# A nanobody against a deazaflavin-dependent nitroreductase

A tryptophan on a short helix marked this site on the actinomycete deazaflavin-dependent nitroreductase, flanked by loops, a strand edge and the start of the chain. No experiments were used, and all structures and binding effects were computational predictions.

Target: MAYLRIDGKLIVIGSFAGADVNPAWVHNLRANPAAHVEIGTESFDVIARELPPAERDAAFPKITAAAPGFGDYQAKTTRVIPLFELQPTN

Starting nanobody: QVQLVESGGGLVQAGGSLRLSCAASESLSSFITVGWFRQAPGPEREFVATIFISIGMKYYRNSVKGRFTISRDNAKNTVYLQMNNMKPEDTAVYYCAADAYSEYNDDDVETYWGQGTQVTVSS

Numbering ran sequentially along each chain rather than by an antibody scheme. Mutations were always in the nanobody, and each candidate was built on and compared with the running best.

## The chain start and the W25 helix

The first candidate combined I to R at position 55, K to W at 58, D to Q at 108 and T to H at 111. I55 had rested on target A2 and Y3, and K58 had paired backbones with target E38; the other two had no steady contact. Predicted affinity was lower. No reliable pose emerged, leaving the cause unclear.

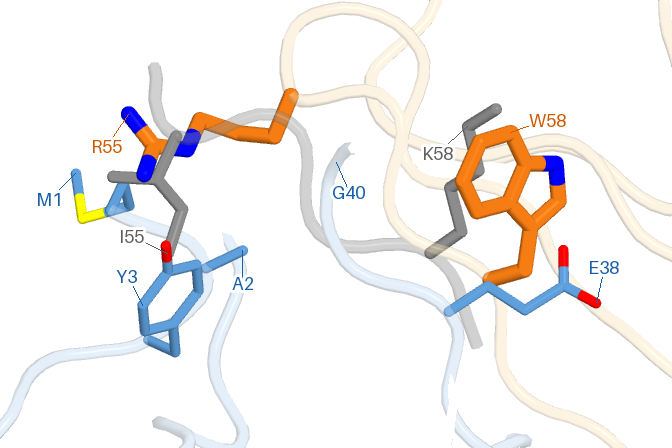
K to W at 58 and I to R at 55 near target A2, Y3 and E38, with old side chains gray, new ones orange and target residues blue. Here and below, any dashes link polar atoms that lie close in one sampled model; some don't hold up in repeat predictions, and the text doesn't count them.

Next came I to D at position 55 and V to E at 109, where the valine had touched target A17. The calculation favored the pair, which became the running best. D55 hydrogen-bonded to the backbone of target A2 and Y3, while E109 only grazed F16. A carboxylate can accept hydrogen bonds from backbone amides as isoleucine cannot, a plausible source of the gain.

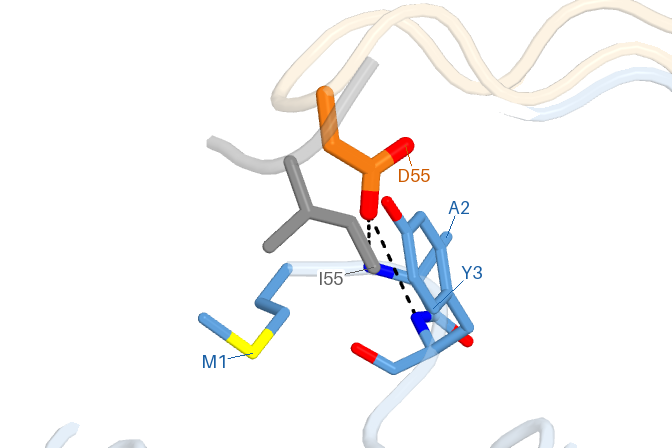
I to D at 55 beside target M1, A2 and Y3.

The following candidate carried T to V at position 33, N to D at 105 and T to Y at 111. T33 had lain against target W25, T111 had brushed P23 and A24, and N105 had no steady partner. It was predicted to bind more tightly and was kept. V33 stayed on W25 and Y111 settled against A24. Added nonpolar contact may have outweighed placing D105 near the target's like-charged D20.

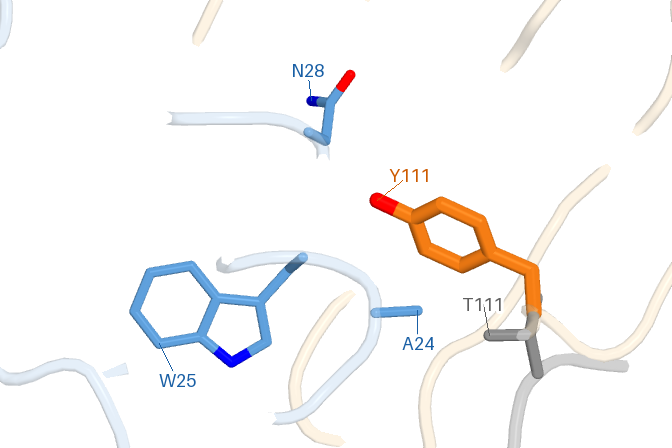
T to Y at 111 near target A24, W25 and N28, with the old binder overlaid on the new pose.

## CDR2 and CDR3 around the helix

Y to R at position 59 replaced a CDR2 ring that lay on target L29, A35 and V37 and hydrogen-bonded to the N32 backbone. This was predicted to weaken binding greatly. The model found no dependable pose, probably because a flexible, charged side chain suited that nonpolar patch poorly.

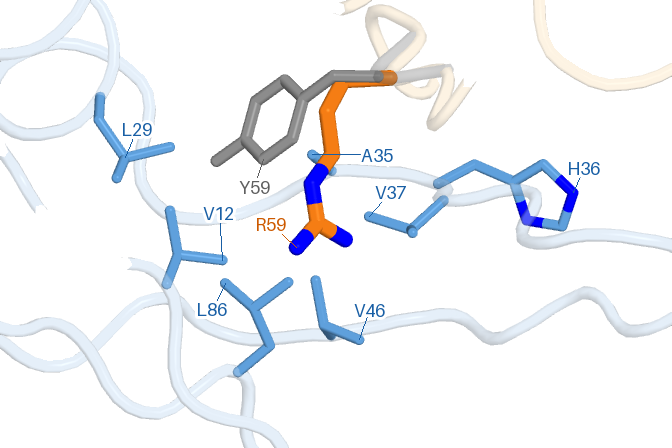
Y to R at 59, overlaid on the earlier pose near target L29, A35 and V37.

T to H at position 50 and D to M at 108 changed one residue with no steady contact and another that skimmed target V21. Predicted affinity rose, and both were carried forward. H50 lightly touched target W25, N28 and L29, and M108 made no lasting contact. The histidine may have filled space beside the helix, though the evidence was thin.

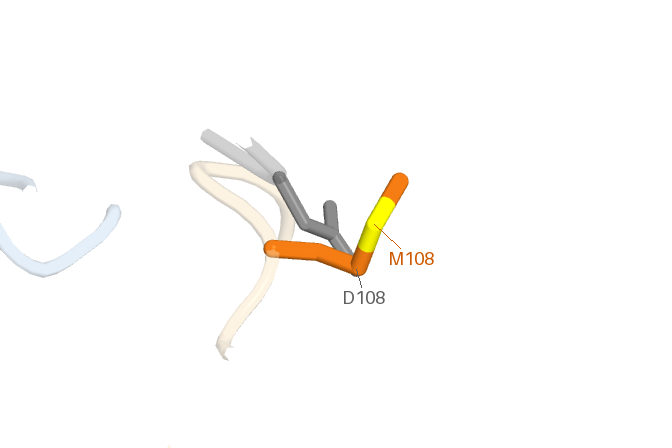
D to M at 108, with no target residue close enough to draw.

Another candidate took S to Y at position 29, I to F at 53, G to L at 56 and M to Q at 108. Only G56 had touched the target, faintly, at E38. The set was favored by the calculation and became the running best. L56 still grazed E38, Q108 brushed F16, V21 and N22, and the new aromatics stayed clear. These contacts did not explain the gain.

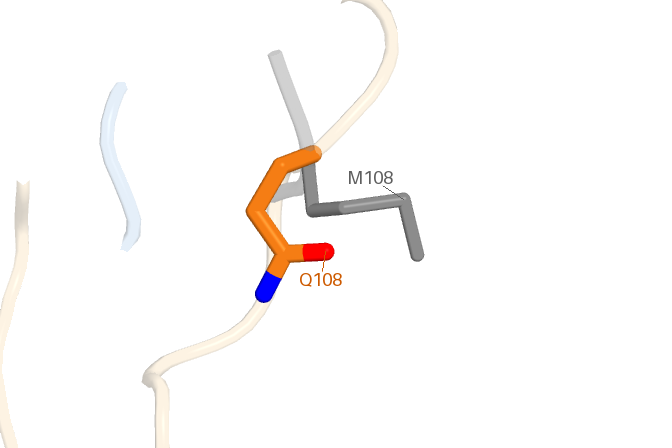
M to Q at 108, with no target residue within drawing range.

E to M at position 110 came with Y to V at 111. E110 had barely reached target A24, whereas Y111 by then covered A24, W25 and N28. Predicted binding was much weaker. With no trustworthy pose to inspect, loss of the broad ring over the helix was the likelier explanation.

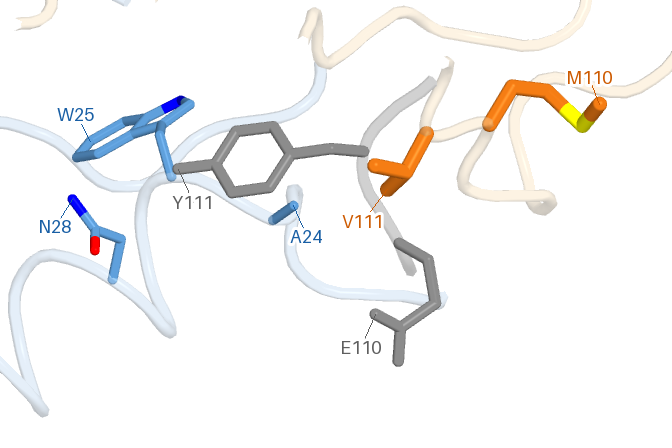
Y to V at 111 and E to M at 110, overlaid on the earlier pose near target A24, W25 and N28.

A to M at position 100, E to S at 109 and Y to G at 111 followed. A100 had skimmed target F16, E109 now lay on V21 and hydrogen-bonded to H27, and Y111 covered the helix. The calculation strongly disfavored this candidate. It had no convincing placement, perhaps because serine lacked the reach for H27 and glycine left the helix uncovered.

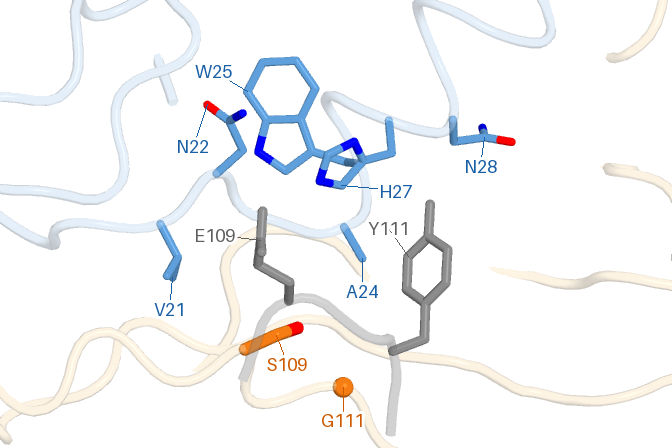
E to S at 109 and Y to G at 111, overlaid on the earlier pose near target V21, W25 and H27.

## W25 and the strand edge

The next set was F to R at position 52, K to E at 58, D to N at 99 and Y to D at 111. F52 and Y111 had touched target W25, K58 had paired with E38, and D99 had hydrogen-bonded to the backbone of A24 and W25. Predicted affinity fell sharply. The pose became uncertain; charges replacing rings around W25, or an acid facing E38, could each have contributed.

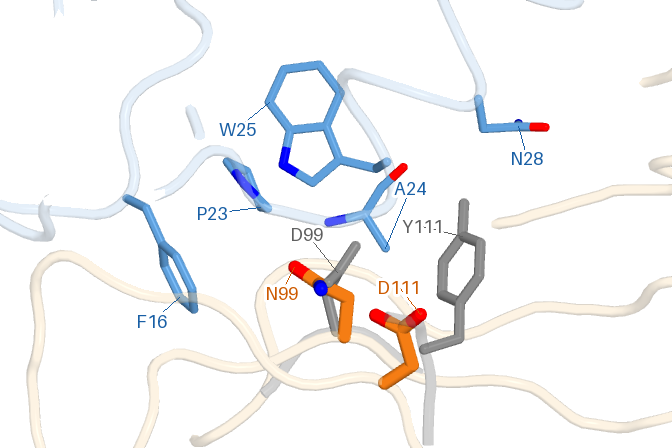
D to N at 99 and Y to D at 111, overlaid on the earlier pose near target P23, A24 and W25.

M to V at position 57 was joined by K to T at 58, D to F at 99 and Y to M at 111. M57 had reached target V37, I39 and L86, next to K58 on the strand edge, while D99 and Y111 held the helix. These mutations were predicted to weaken binding severely. No pose was reliable. Valine may have been too short for that patch, and phenylalanine could not supply aspartate's hydrogen bonds.

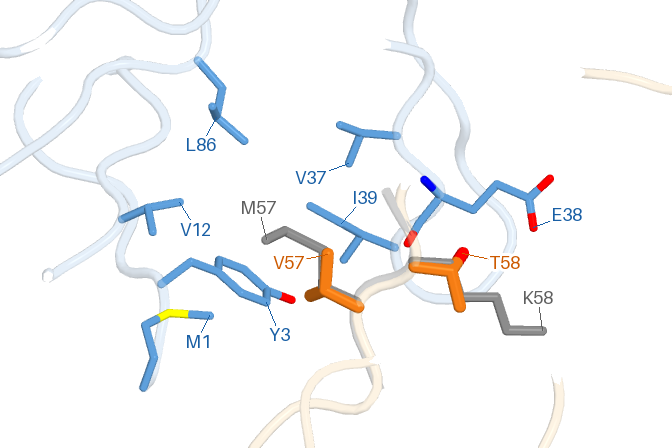
M to V at 57 and K to T at 58, overlaid on the earlier pose near target V37, E38, I39 and L86.

A further candidate had F to V at position 52, K to Y at 58, Y to D at 59 and Y to M at 111. The old residues had met target W25, E38, the L29 patch and the helix, respectively. It was predicted to bind far more weakly. The model could not place it with confidence, plausibly because so much aromatic packing went at once.

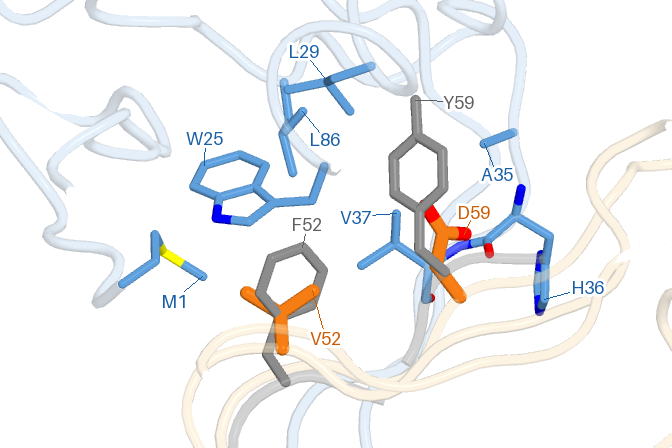
Y to D at 59 and F to V at 52, overlaid on the earlier pose near target W25, L29 and V37.

V to F at position 33 enlarged a CDR1 residue resting on target W25. Predicted affinity was far lower. No credible pose remained, suggesting that space sufficient for threonine or valine could not take a ring.

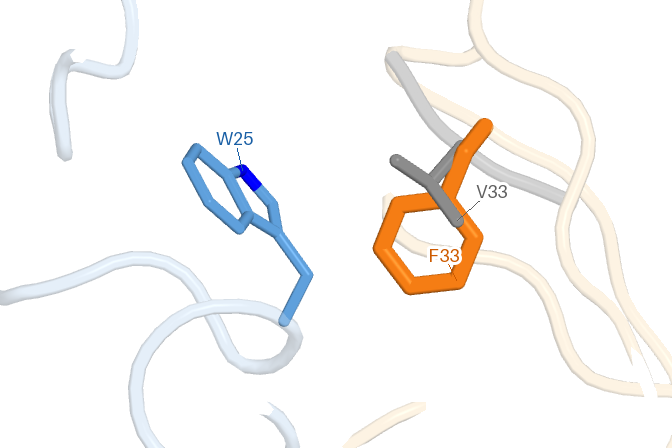
V to F at 33 beside target W25.

## The chain start and the F16 loop

S to N at position 54 altered a residue hydrogen-bonded to the backbone of target M1. The mutation was disfavored by the calculation. N54 kept no steady contact, so the longer amide apparently could not reproduce the hydroxyl's geometry.

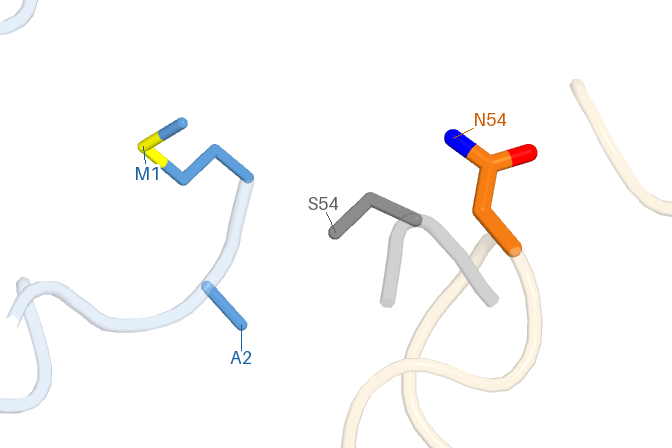
S to N at 54 beside target M1 and A2.

Then came L to F at position 56, Y to H at 101 and Q to F at 108. All had been marginal contacts, L56 with target E38, Y101 with F16, and Q108 with F16, V21 and N22. Predicted binding weakened. H101 and F108 both pressed on F16, and F108 also met P23 and paired backbones with A24. However, E109 lost its bond to H27 and Y111 left W25, so the new contacts seemingly displaced more useful ones.

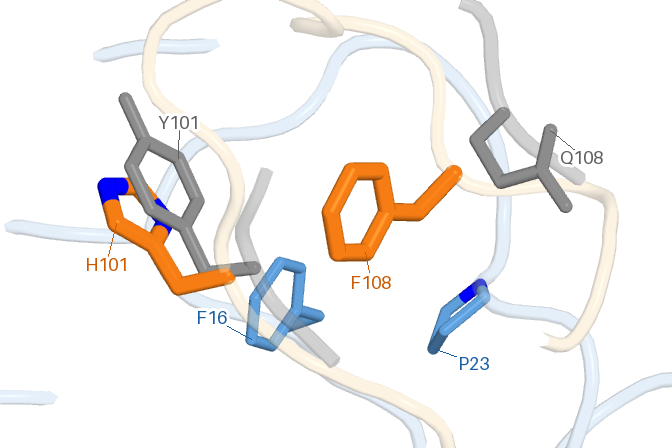
Q to F at 108 and Y to H at 101 near target F16 and P23.

V to A at position 33, H to T at 50, S to G at 54 and Y to F at 111 each trimmed a side chain. V33, H50 and Y111 had all lain against target W25, and S54 had bonded to M1. The calculation disfavored them heavily. The pose shifted, A33, T50 and G54 lacked steady contacts, and F111 retained only A24. Y59 also lost its bond to target N32, consistent with a general loosening.

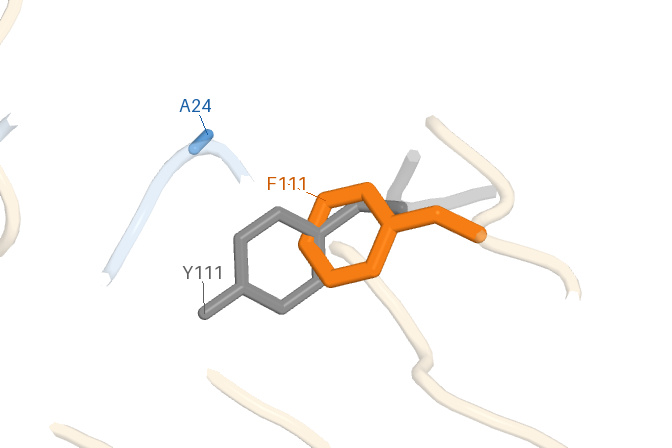
Y to F at 111 beside target A24, with the old binder overlaid on the new pose.

D to Q at position 55 was paired with Y to G at 59. D55 had bonded to the backbone of target Y3, and Y59 had covered L29, A35 and V37 while bonding to N32 and P33. Predicted affinity dropped steeply. No firm pose was found, and emptying the tyrosine's patch could have been enough.

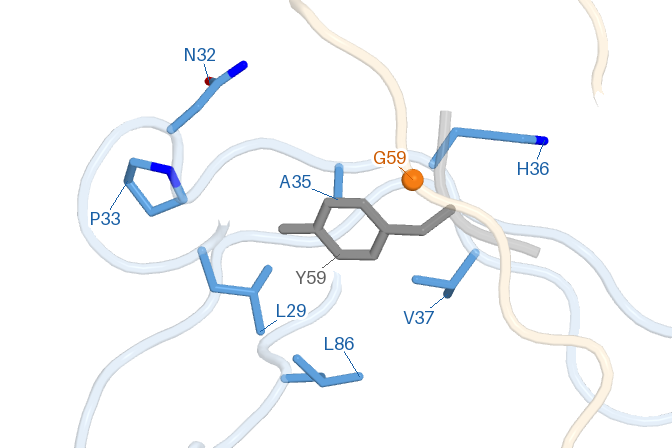
Y to G at 59 near target L29, A35 and V37.

D to F at position 55 changed that same partner of target Y3 on its own. It was predicted to bind much more weakly. F55 lay against A2 and Y3 without the hydrogen bond, and Y59 lost its bond to P33. As with the original isoleucine, nonpolar packing seemed a poor substitute for aspartate.

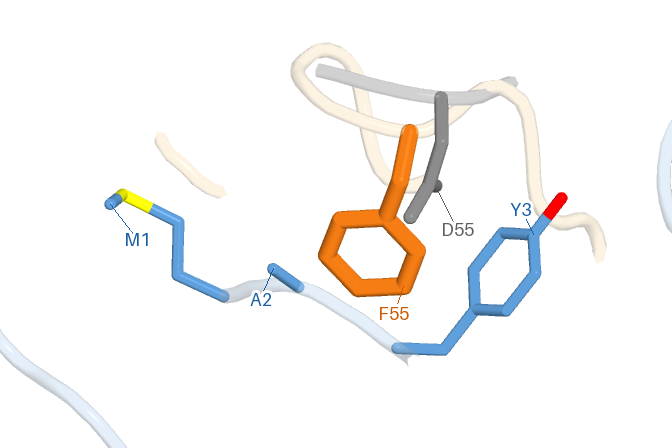
D to F at 55 beside target M1, A2 and Y3.

D to P at position 107 replaced a CDR3 residue with no steady contact. This was predicted to strengthen binding and gave a new running best. P107 nestled against target F16 and A19, while E109 gained a hydrogen bond to N22 and packing on N22 and H27. Proline probably offered nonpolar surface and restrained the loop in a useful shape.

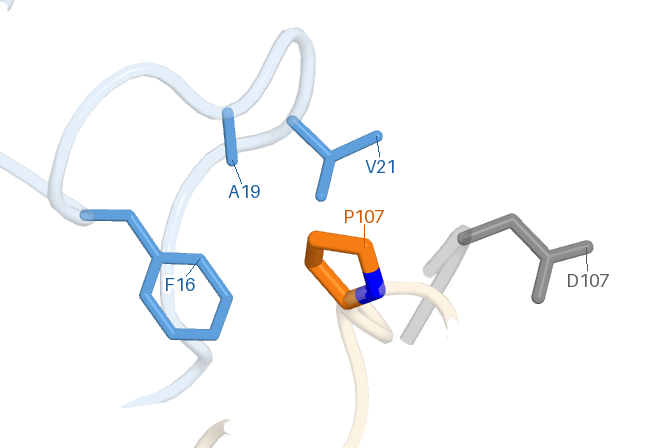
D to P at 107 near target F16, A19 and V21, with the old binder overlaid on the new pose.

S to G at position 54 and E to V at 109 replaced the hydrogen-bond partners of target M1 and of N22 and H27, respectively. Predicted affinity was much lower. G54 only brushed M1, V109 kept just V21, and M57 slipped off Y3. The lost hydrogen bonds were the likely cost, though their shares could not be separated.

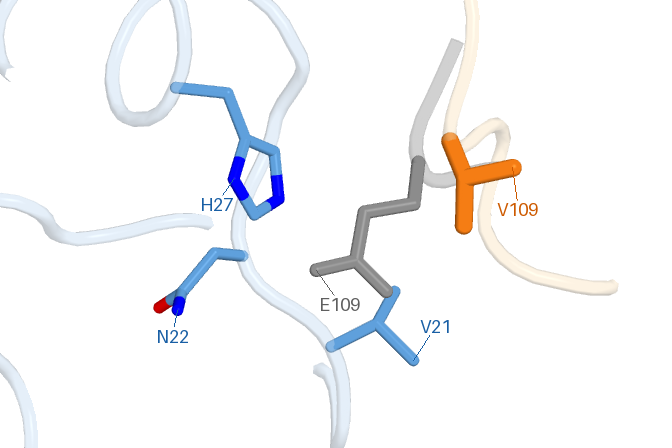
E to V at 109 near target V21, N22 and H27.

## The whole interface

The candidate that introduced P107 was the best overall, predicted to bind far more tightly than the start and with a confidently modelled interface.

Final nanobody: QVQLVESGGGLVQAGGSLRLSCAASESLYSFIVVGWFRQAPGPEREFVAHIFFSDLMKYYRNSVKGRFTISRDNAKNTVYLQMNNMKPEDTAVYYCAADAYSEYDDPQEEYYWGQGTQVTVSS

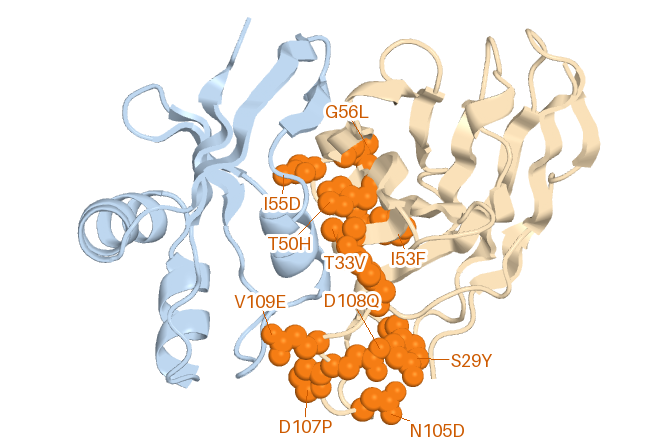
The final complex, with the target pale blue, the nanobody pale orange and side chains differing from the start as orange spheres.

The predictions favored surrounding target W25 with a compact V33 and aromatic F52 and Y111, with D99 bonding to the helix backbone. Along the strand edge, they favored a long nonpolar M57, backbone pairing through K58 and Y60, and tyrosine at 59. Short polar S54 and D55 suited the target's chain start, P107 suited F16 and A19, and E109 reached N22 and H27.

Single mutations argued against a ring at 33 or 55, arginine at 59 and asparagine at 54. Grouped mutations suggested, less directly, avoiding replacement of Y111, shortening of E109 and added bulk near target F16 at the expense of the helix contacts.